# Designing a minibinder against mouse interleukin-19

This site on mouse interleukin-19 posed a problem of mixed chemistry. Its helices displayed leucines and other nonpolar groups among serines, an asparagine and several positively charged side chains, beside a largely polar loop. A binder had to cover the oily patches without leaving nearby polar groups short of partners.

The target sequence was: LRRCLISVDMRLIEKSFHEIKRAMQTKDTFKNVTILSLENLRSIKPGDVCCMTNNLLTFYRDRVFQDHQERSLEVLRRISSIANSFLCVQKSLERCQVHRQCNCSQEATNATRIIHDNYNQLEVSSAALKSLGELNILLAWIDRNHLETPAA

The starting design, a minibinder of 94 residues, was: MSEEELEEEAERLFDELLRAAERGDDEEAERVAERLLELRERARREGRSMGGALGDPDEPLVIVLYRFSPRVKRFLERHGVKVIDPEAARRRRR

The two are predicted to dock like this:
Amino acid sequence: LRRCLISVDMRLIEKSFHEIKRAMQTKDTFKNVTILSLENLRSIKPGDVCCMTNNLLTFYRDRVFQDHQERSLEVLRRISSIANSFLCVQKSLERCQVHRQCNCSQEATNATRIIHDNYNQLEVSSAALKSLGELNILLAWIDRNHLETPAA
Amino acid sequence: MSEEELEEEAERLFDELLRAAERGDDEEAERVAERLLELRERARREGRSMGGALGDPDEPLVIVLYRFSPRVKRFLERHGVKVIDPEAARRRRR
């Protein structure tokens, strides 16, 4: 049985997020609502994990990183670092797409739509800030679903 | 140079690049960018696992910054860097 294993060192991403986490989360005024919805992510079946990972990373690259209003150079450097690492993860997933391991079910497609709908409910800069703060949710989810190969 | 040392040096260079760009020091920004790109190419030749400030050597390096001068932006783009300026990107997408 083939598994789509991620070879990118997730610790680099976690380090960069750790350094901006407090700044992002303290600025977020909508703390009782989540864009990524933990319950939505928990419902993703093992067969959809590759697809959903690709969709989530694309969501961050195409919307969140484009829409944020952070101007601190420290934060911008960390966002740049995370964006580069997300590209590496997505490149690793493309090898799995050749073997059709990243096809989305209708359930995964709907889960992705829910995330975009949640994002669209907020002013765009607020949504981006909130999504940056929710990276801990994304990273924990990736870790739980792809972690059978620790970084070396 | 260990992978940790390589990553730390890349982060320092990346930070220096962004600071030079913010203050409008185009010559220093280009000089630092060359050093970062050289470090990236060295990592590629050595077959190092990458990410973070170095990105993947077979993909564009991504830099998110509002305030590159046109000169520095052209320099980076000629060398395969993807520059994201959220304010400019939003204006163009309309």

All structures and effects on binding described here came from computation rather than experiment. Each candidate was made from the running best, initially the starting design, and compared with it.

(1) Carrying Glu22→Asp, Ala53→Ser and Pro86→Ser, the binder was predicted to attach more firmly. In the first helix, Asp22 kept the contact with target Leu73. In the loops, Ser53 only grazed target Arg77 and Ser81, while Ser86 retained proline's contact with target His68 but not Gln66. These contacts did not explain the gain, and no single change could be credited. All three were carried forward.

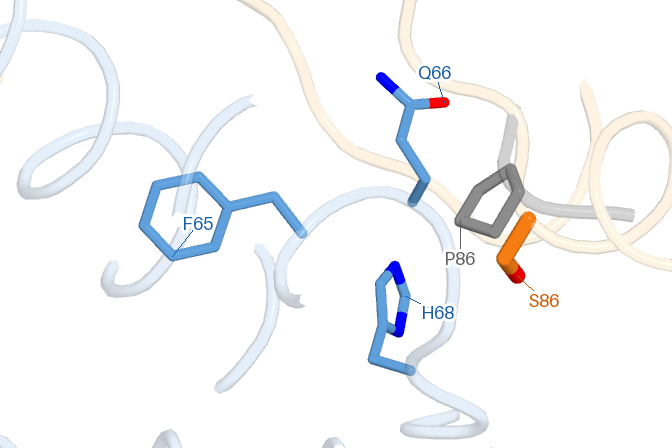
Pro86→Ser is shown with the old side chain in gray, the new one in orange and target Phe65, Gln66 and His68 in blue. The close-ups each come from a single predicted structure, whose polar contacts are dashed; a bond that most other predictions lack is treated as absent in the text.

(2) Applied to the running best, Leu65→Pro was computed to be binding-neutral. This leucine in the first strand had only brushed target His68, Leu73 and Leu76, and proline still brushed Leu76. Proline often disrupts strands, but here there was apparently little side-chain contact to lose. Leucine was retained.

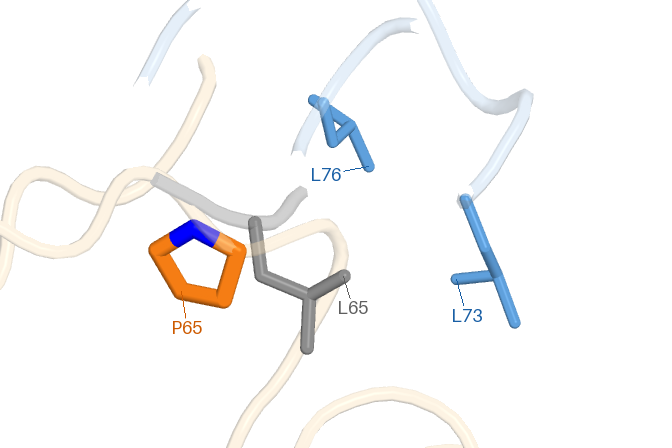
Leu65→Pro is shown with target Leu73 and Leu76.

(3) Judged against the running best, Glu59→Asp made no difference to predicted binding. The shorter loop residue stopped resting against target Leu87 but preserved the salt bridge to target Lys91, suggesting that the extra reach was dispensable. The change was not kept.

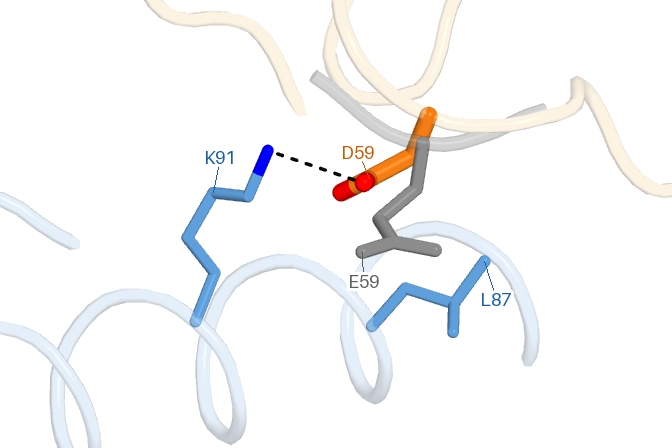
Glu59→Asp is shown with target Leu87 and Lys91.

(4) With Leu61→His, Tyr66→Trp and Ser86→Asn, the binder was expected to attach about as firmly as before. His61 hydrogen-bonded to target Asn84, which leucine had only grazed. In the loops, Trp66 kept target Arg71 while exchanging Leu76 for Gln69, and Asn86 added hydrogen bonds to target His68 and the backbone of Phe65 and Gln66. Polar groups must shed water to pair, which may have offset the new bonds, as may the loss of binder Glu11's salt bridge to target Arg77. The running best stood.

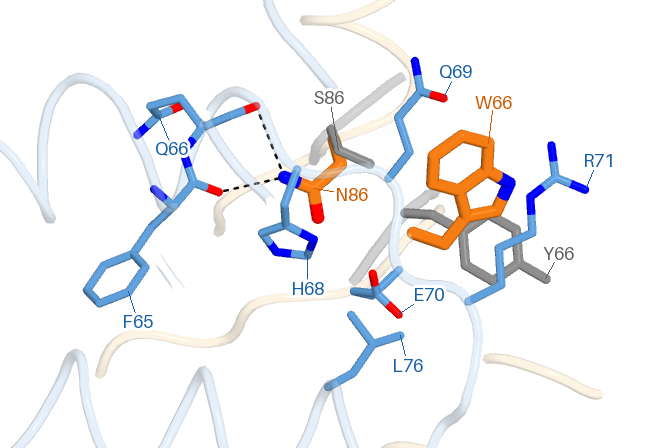
Ser86→Asn and Tyr66→Trp are shown with target residues including Phe65, Gln66, His68, Gln69 and Arg71.

(5) Applied to the running best, Leu61→Glu strongly disfavored modelled binding. This first-strand position went from faint contact with target Asn84 to faint contact with Leu87, and the whole binder shifted, losing interactions with target Arg77. Since histidine had been tolerated alongside other changes, the negative charge may have been the difficulty, though the local contacts offered no clear cause. The candidate was discarded.

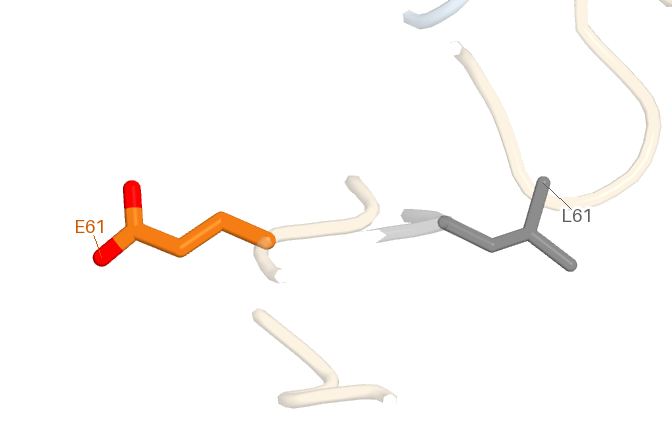
Leu61→Glu is shown with the old binder laid onto the new pose and no target residue near enough to draw.

(6) Judged against the running best, Val62→Ile conferred improved predicted binding. Both side chains lay against target Ala83 and Asn84, and this strand position kept its backbone hydrogen bond to Asn84. Isoleucine, which shares valine's strand-friendly branching, may have filled the space better. The contacts did not establish this, since packing against target Leu87 was actually lost in this model. Ile62 joined the running best.

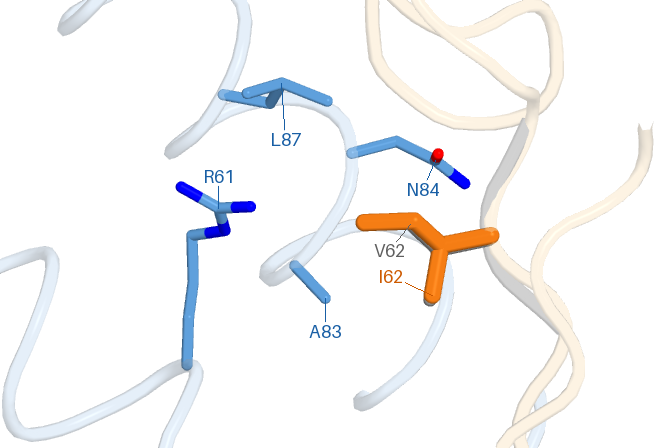
Val62→Ile is shown with target Arg61, Ala83, Asn84 and Leu87.

(7) Carrying Ile62→Pro, Leu65→Val and Ile84→Leu, the binder was predicted to attach far less firmly. Pro62 kept target Asn84 but traded Ala83 for Leu87, and Val65 remained marginal. In the second strand, Leu84 only skimmed target Gln66, where isoleucine had packed. The binder also shifted on the target. Proline may have distorted the first strand, but its effect was not isolated. None of the changes was kept.

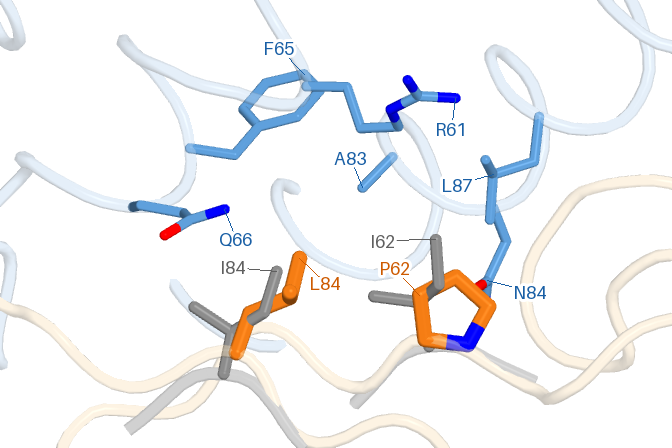
Ile62→Pro and Ile84→Leu are shown with target Arg61, Phe65, Gln66, Ala83, Asn84 and Leu87.

(8) Applied to the running best, Glu11→Tyr disfavored computed binding. From the first helix, glutamate had formed a salt bridge with target Arg77. Tyrosine leaned on that arginine and hydrogen-bonded to target Ser16, which apparently did not make up for the lost charge pairing. Glutamate stayed.

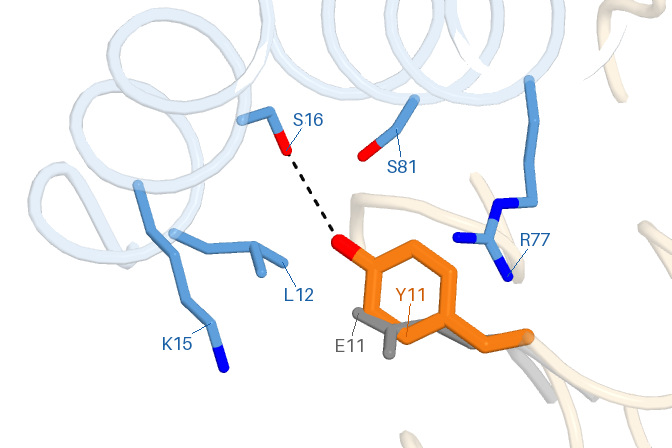
Glu11→Tyr is shown with target Leu12, Lys15, Ser16, Arg77 and Ser81.

(9) Judged against the running best, Gly52→Pro, Ile62→Val and Tyr66→Gly left predicted binding about the same. In its loop, Pro52 kept the backbone hydrogen bond to target Asn84, lost the one to Ser85 and settled against Leu12 and Ser81. Val62 regained target Leu87, while Gly66 gave up packing against target Arg71. Because valine alone had been less favorable than isoleucine, opposing effects may have cancelled. The candidate was set aside.

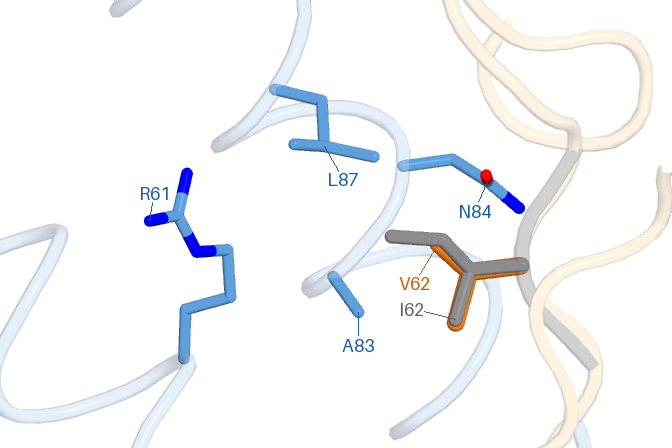
Ile62→Val is shown with target Arg61, Ala83, Asn84 and Leu87.

(10) Carrying Phe14→Ile, the binder was expected to attach with roughly equal firmness. The first-helix ring had rested on target Arg77 and Ser80, which isoleucine scarcely reached, and hydrogen bonds around binder Gly52 rearranged. The ring thus appeared dispensable, but the running best was unchanged.

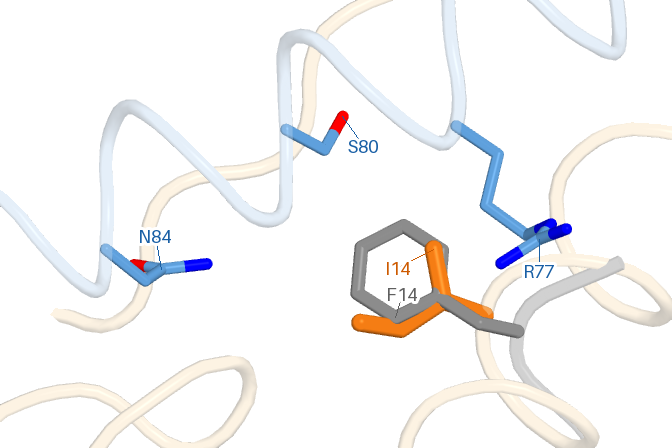
Phe14→Ile is shown with target Arg77, Ser80 and Asn84.

(11) Applied to the running best, Asp22→Trp was neutral for modelled binding. The small acid and the large aromatic both lay against target Leu73, as glutamate had originally, suggesting a permissive position. Aspartate was retained.

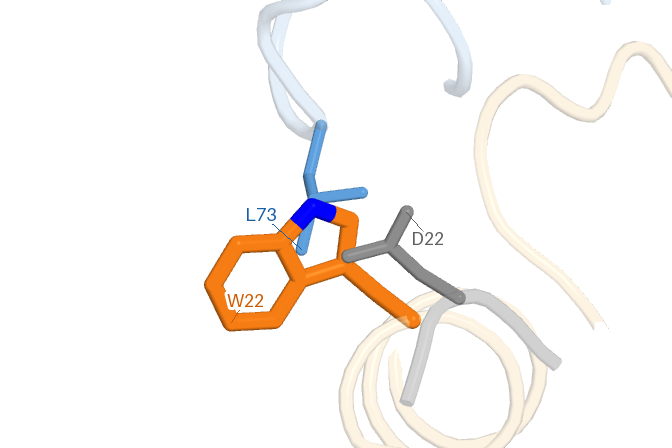
Asp22→Trp is shown with target Leu73.

(12) Judged against the running best, Phe14→Val conferred slightly improved predicted binding. Valine let go of target Ser80 but, unlike isoleucine, stayed packed against Arg77. Elsewhere, binder Ile84 gained contact with target Phe65. A compact side chain may have let the surfaces settle a little better. Val14 was carried forward.

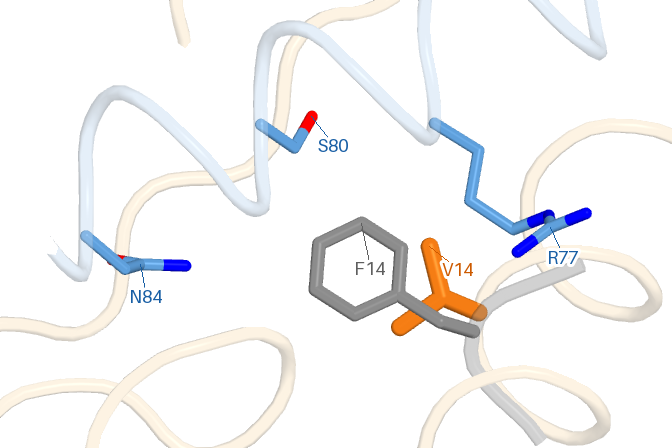
Phe14→Val is shown with target Arg77, Ser80 and Asn84.

(13) With Val14→Tyr, Glu59→Gln and Arg90→Tyr, the binder was predicted to attach less firmly. Tyr14 added packing and a hydrogen bond to target Ser80. In the fourth helix, Tyr90 hydrogen-bonded to target Gln69 and removed a positive charge near target Arg71. Gln59, however, lost both the salt bridge to target Lys91 and the contact with Leu87. Lost charge pairing or added bulk could have outweighed the new bonds, but the effects could not be separated. The candidate was dropped.

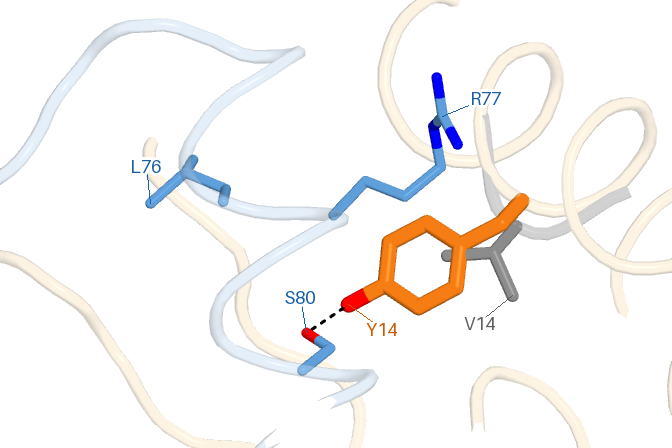
Val14→Tyr is shown with target Leu76, Arg77 and Ser80.

(14) Applied to the running best, Met50→Tyr was computed to be binding-neutral. The loop methionine had made no lasting contact, and tyrosine only brushed target Val8, Asp9 and Cys88, probably burying too little surface to matter. Methionine stayed.

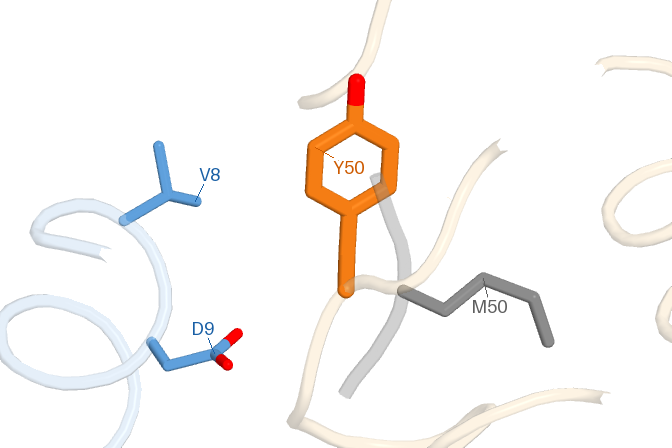
Met50→Tyr is shown with target Val8 and Asp9.

(15) Judged against the running best, Glu59→Asp, Val64→Asn and Tyr66→Gln conferred diminished predicted binding. In the first strand, Val64 had nestled against target Leu76, Ile79 and Ser80. Asparagine lost that packing, although it kept the backbone hydrogen bond to Ser80 and bonded to target His68. Asp59 lost the salt bridge to target Lys91 this time, while Gln66 still met target Arg71. A polar amide on a nonpolar patch was a plausible cause, but was never tested alone. The changes were not kept.

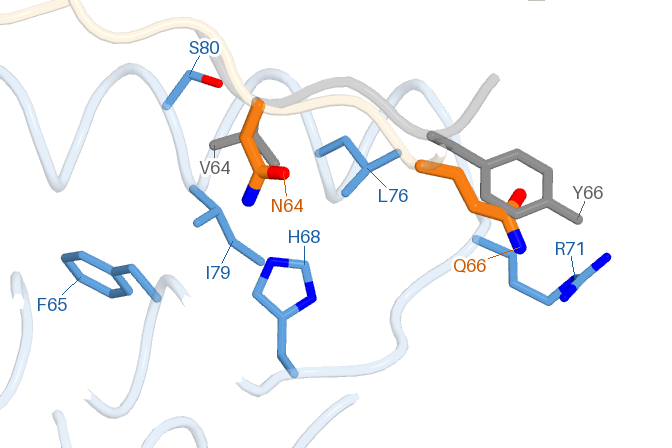
Val64→Asn and Tyr66→Gln are shown with target Phe65, His68, Arg71, Leu76, Ile79 and Ser80.

(16) Carrying Asp56→Gln, the binder was expected to attach less firmly. The loop aspartate had lain against target Cys88 and Lys91, whereas glutamine held only Cys88. Removing a negative charge near target Lys91 and Arg95 probably reduced the attraction to this basic patch. Aspartate was retained.

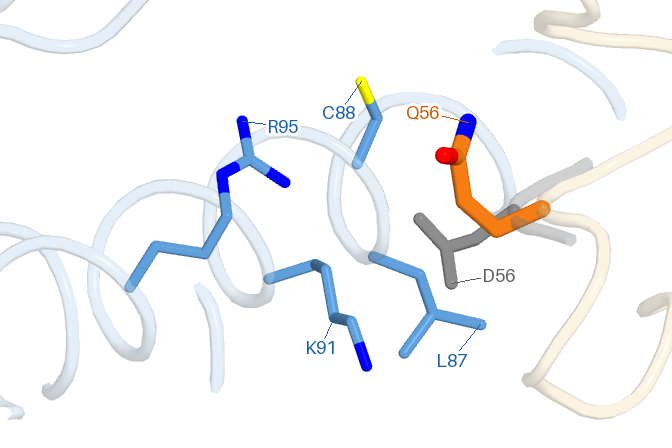
Asp56→Gln is shown with target Leu87, Cys88, Lys91 and Arg95.

The overall best was candidate 12, which combined Phe14→Val, Glu22→Asp, Ala53→Ser, Val62→Ile and Pro86→Ser. It was predicted to bind far better than the starting design, and its interface was modelled with confidence.

Its sequence was: MSEEELEEEAERLVDELLRAADRGDDEEAERVAERLLELRERARREGRSMGGSLGDPDEPLIIVLYRFSPRVKRFLERHGVKVIDSEAARRRRR

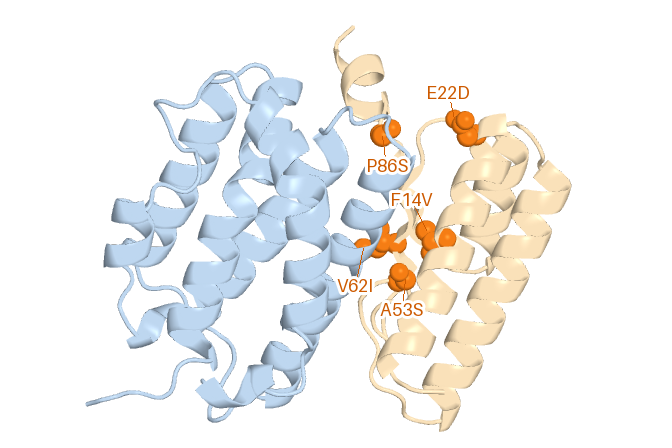
The whole final complex is shown with the target in pale blue, the binder in pale orange and the side chains that differ from the start as orange spheres.

The predictions favored a binder with branched, nonpolar side chains on its first strand: Ile62 against target Ala83, Asn84 and, in the final model, Leu87, and Val64 against target Leu76 and Ile79. The backbone at these positions hydrogen-bonded to target Asn84 and Ser80, while binder Gly52 bonded to target Asn84 and Ser85. Around this core they favored acids facing the target's positive charges, with binder Glu11 at target Arg77 and Arg78, and binder Asp56, Asp58 and Glu59 near target Lys91 and Arg95. Compact valine was slightly preferred at binder position 14, whereas positions 22 and 50 accepted aromatic rings without benefit.

The predictions argued against neutralizing binder Glu11 or Asp56 and against glutamate at position 61. Proline at binder position 62 and asparagine at 64 were also suspect, though tested only in combination. Extra hydrogen bonds repeatedly failed to improve predicted binding when they came with a loss of existing salt bridges or nonpolar packing.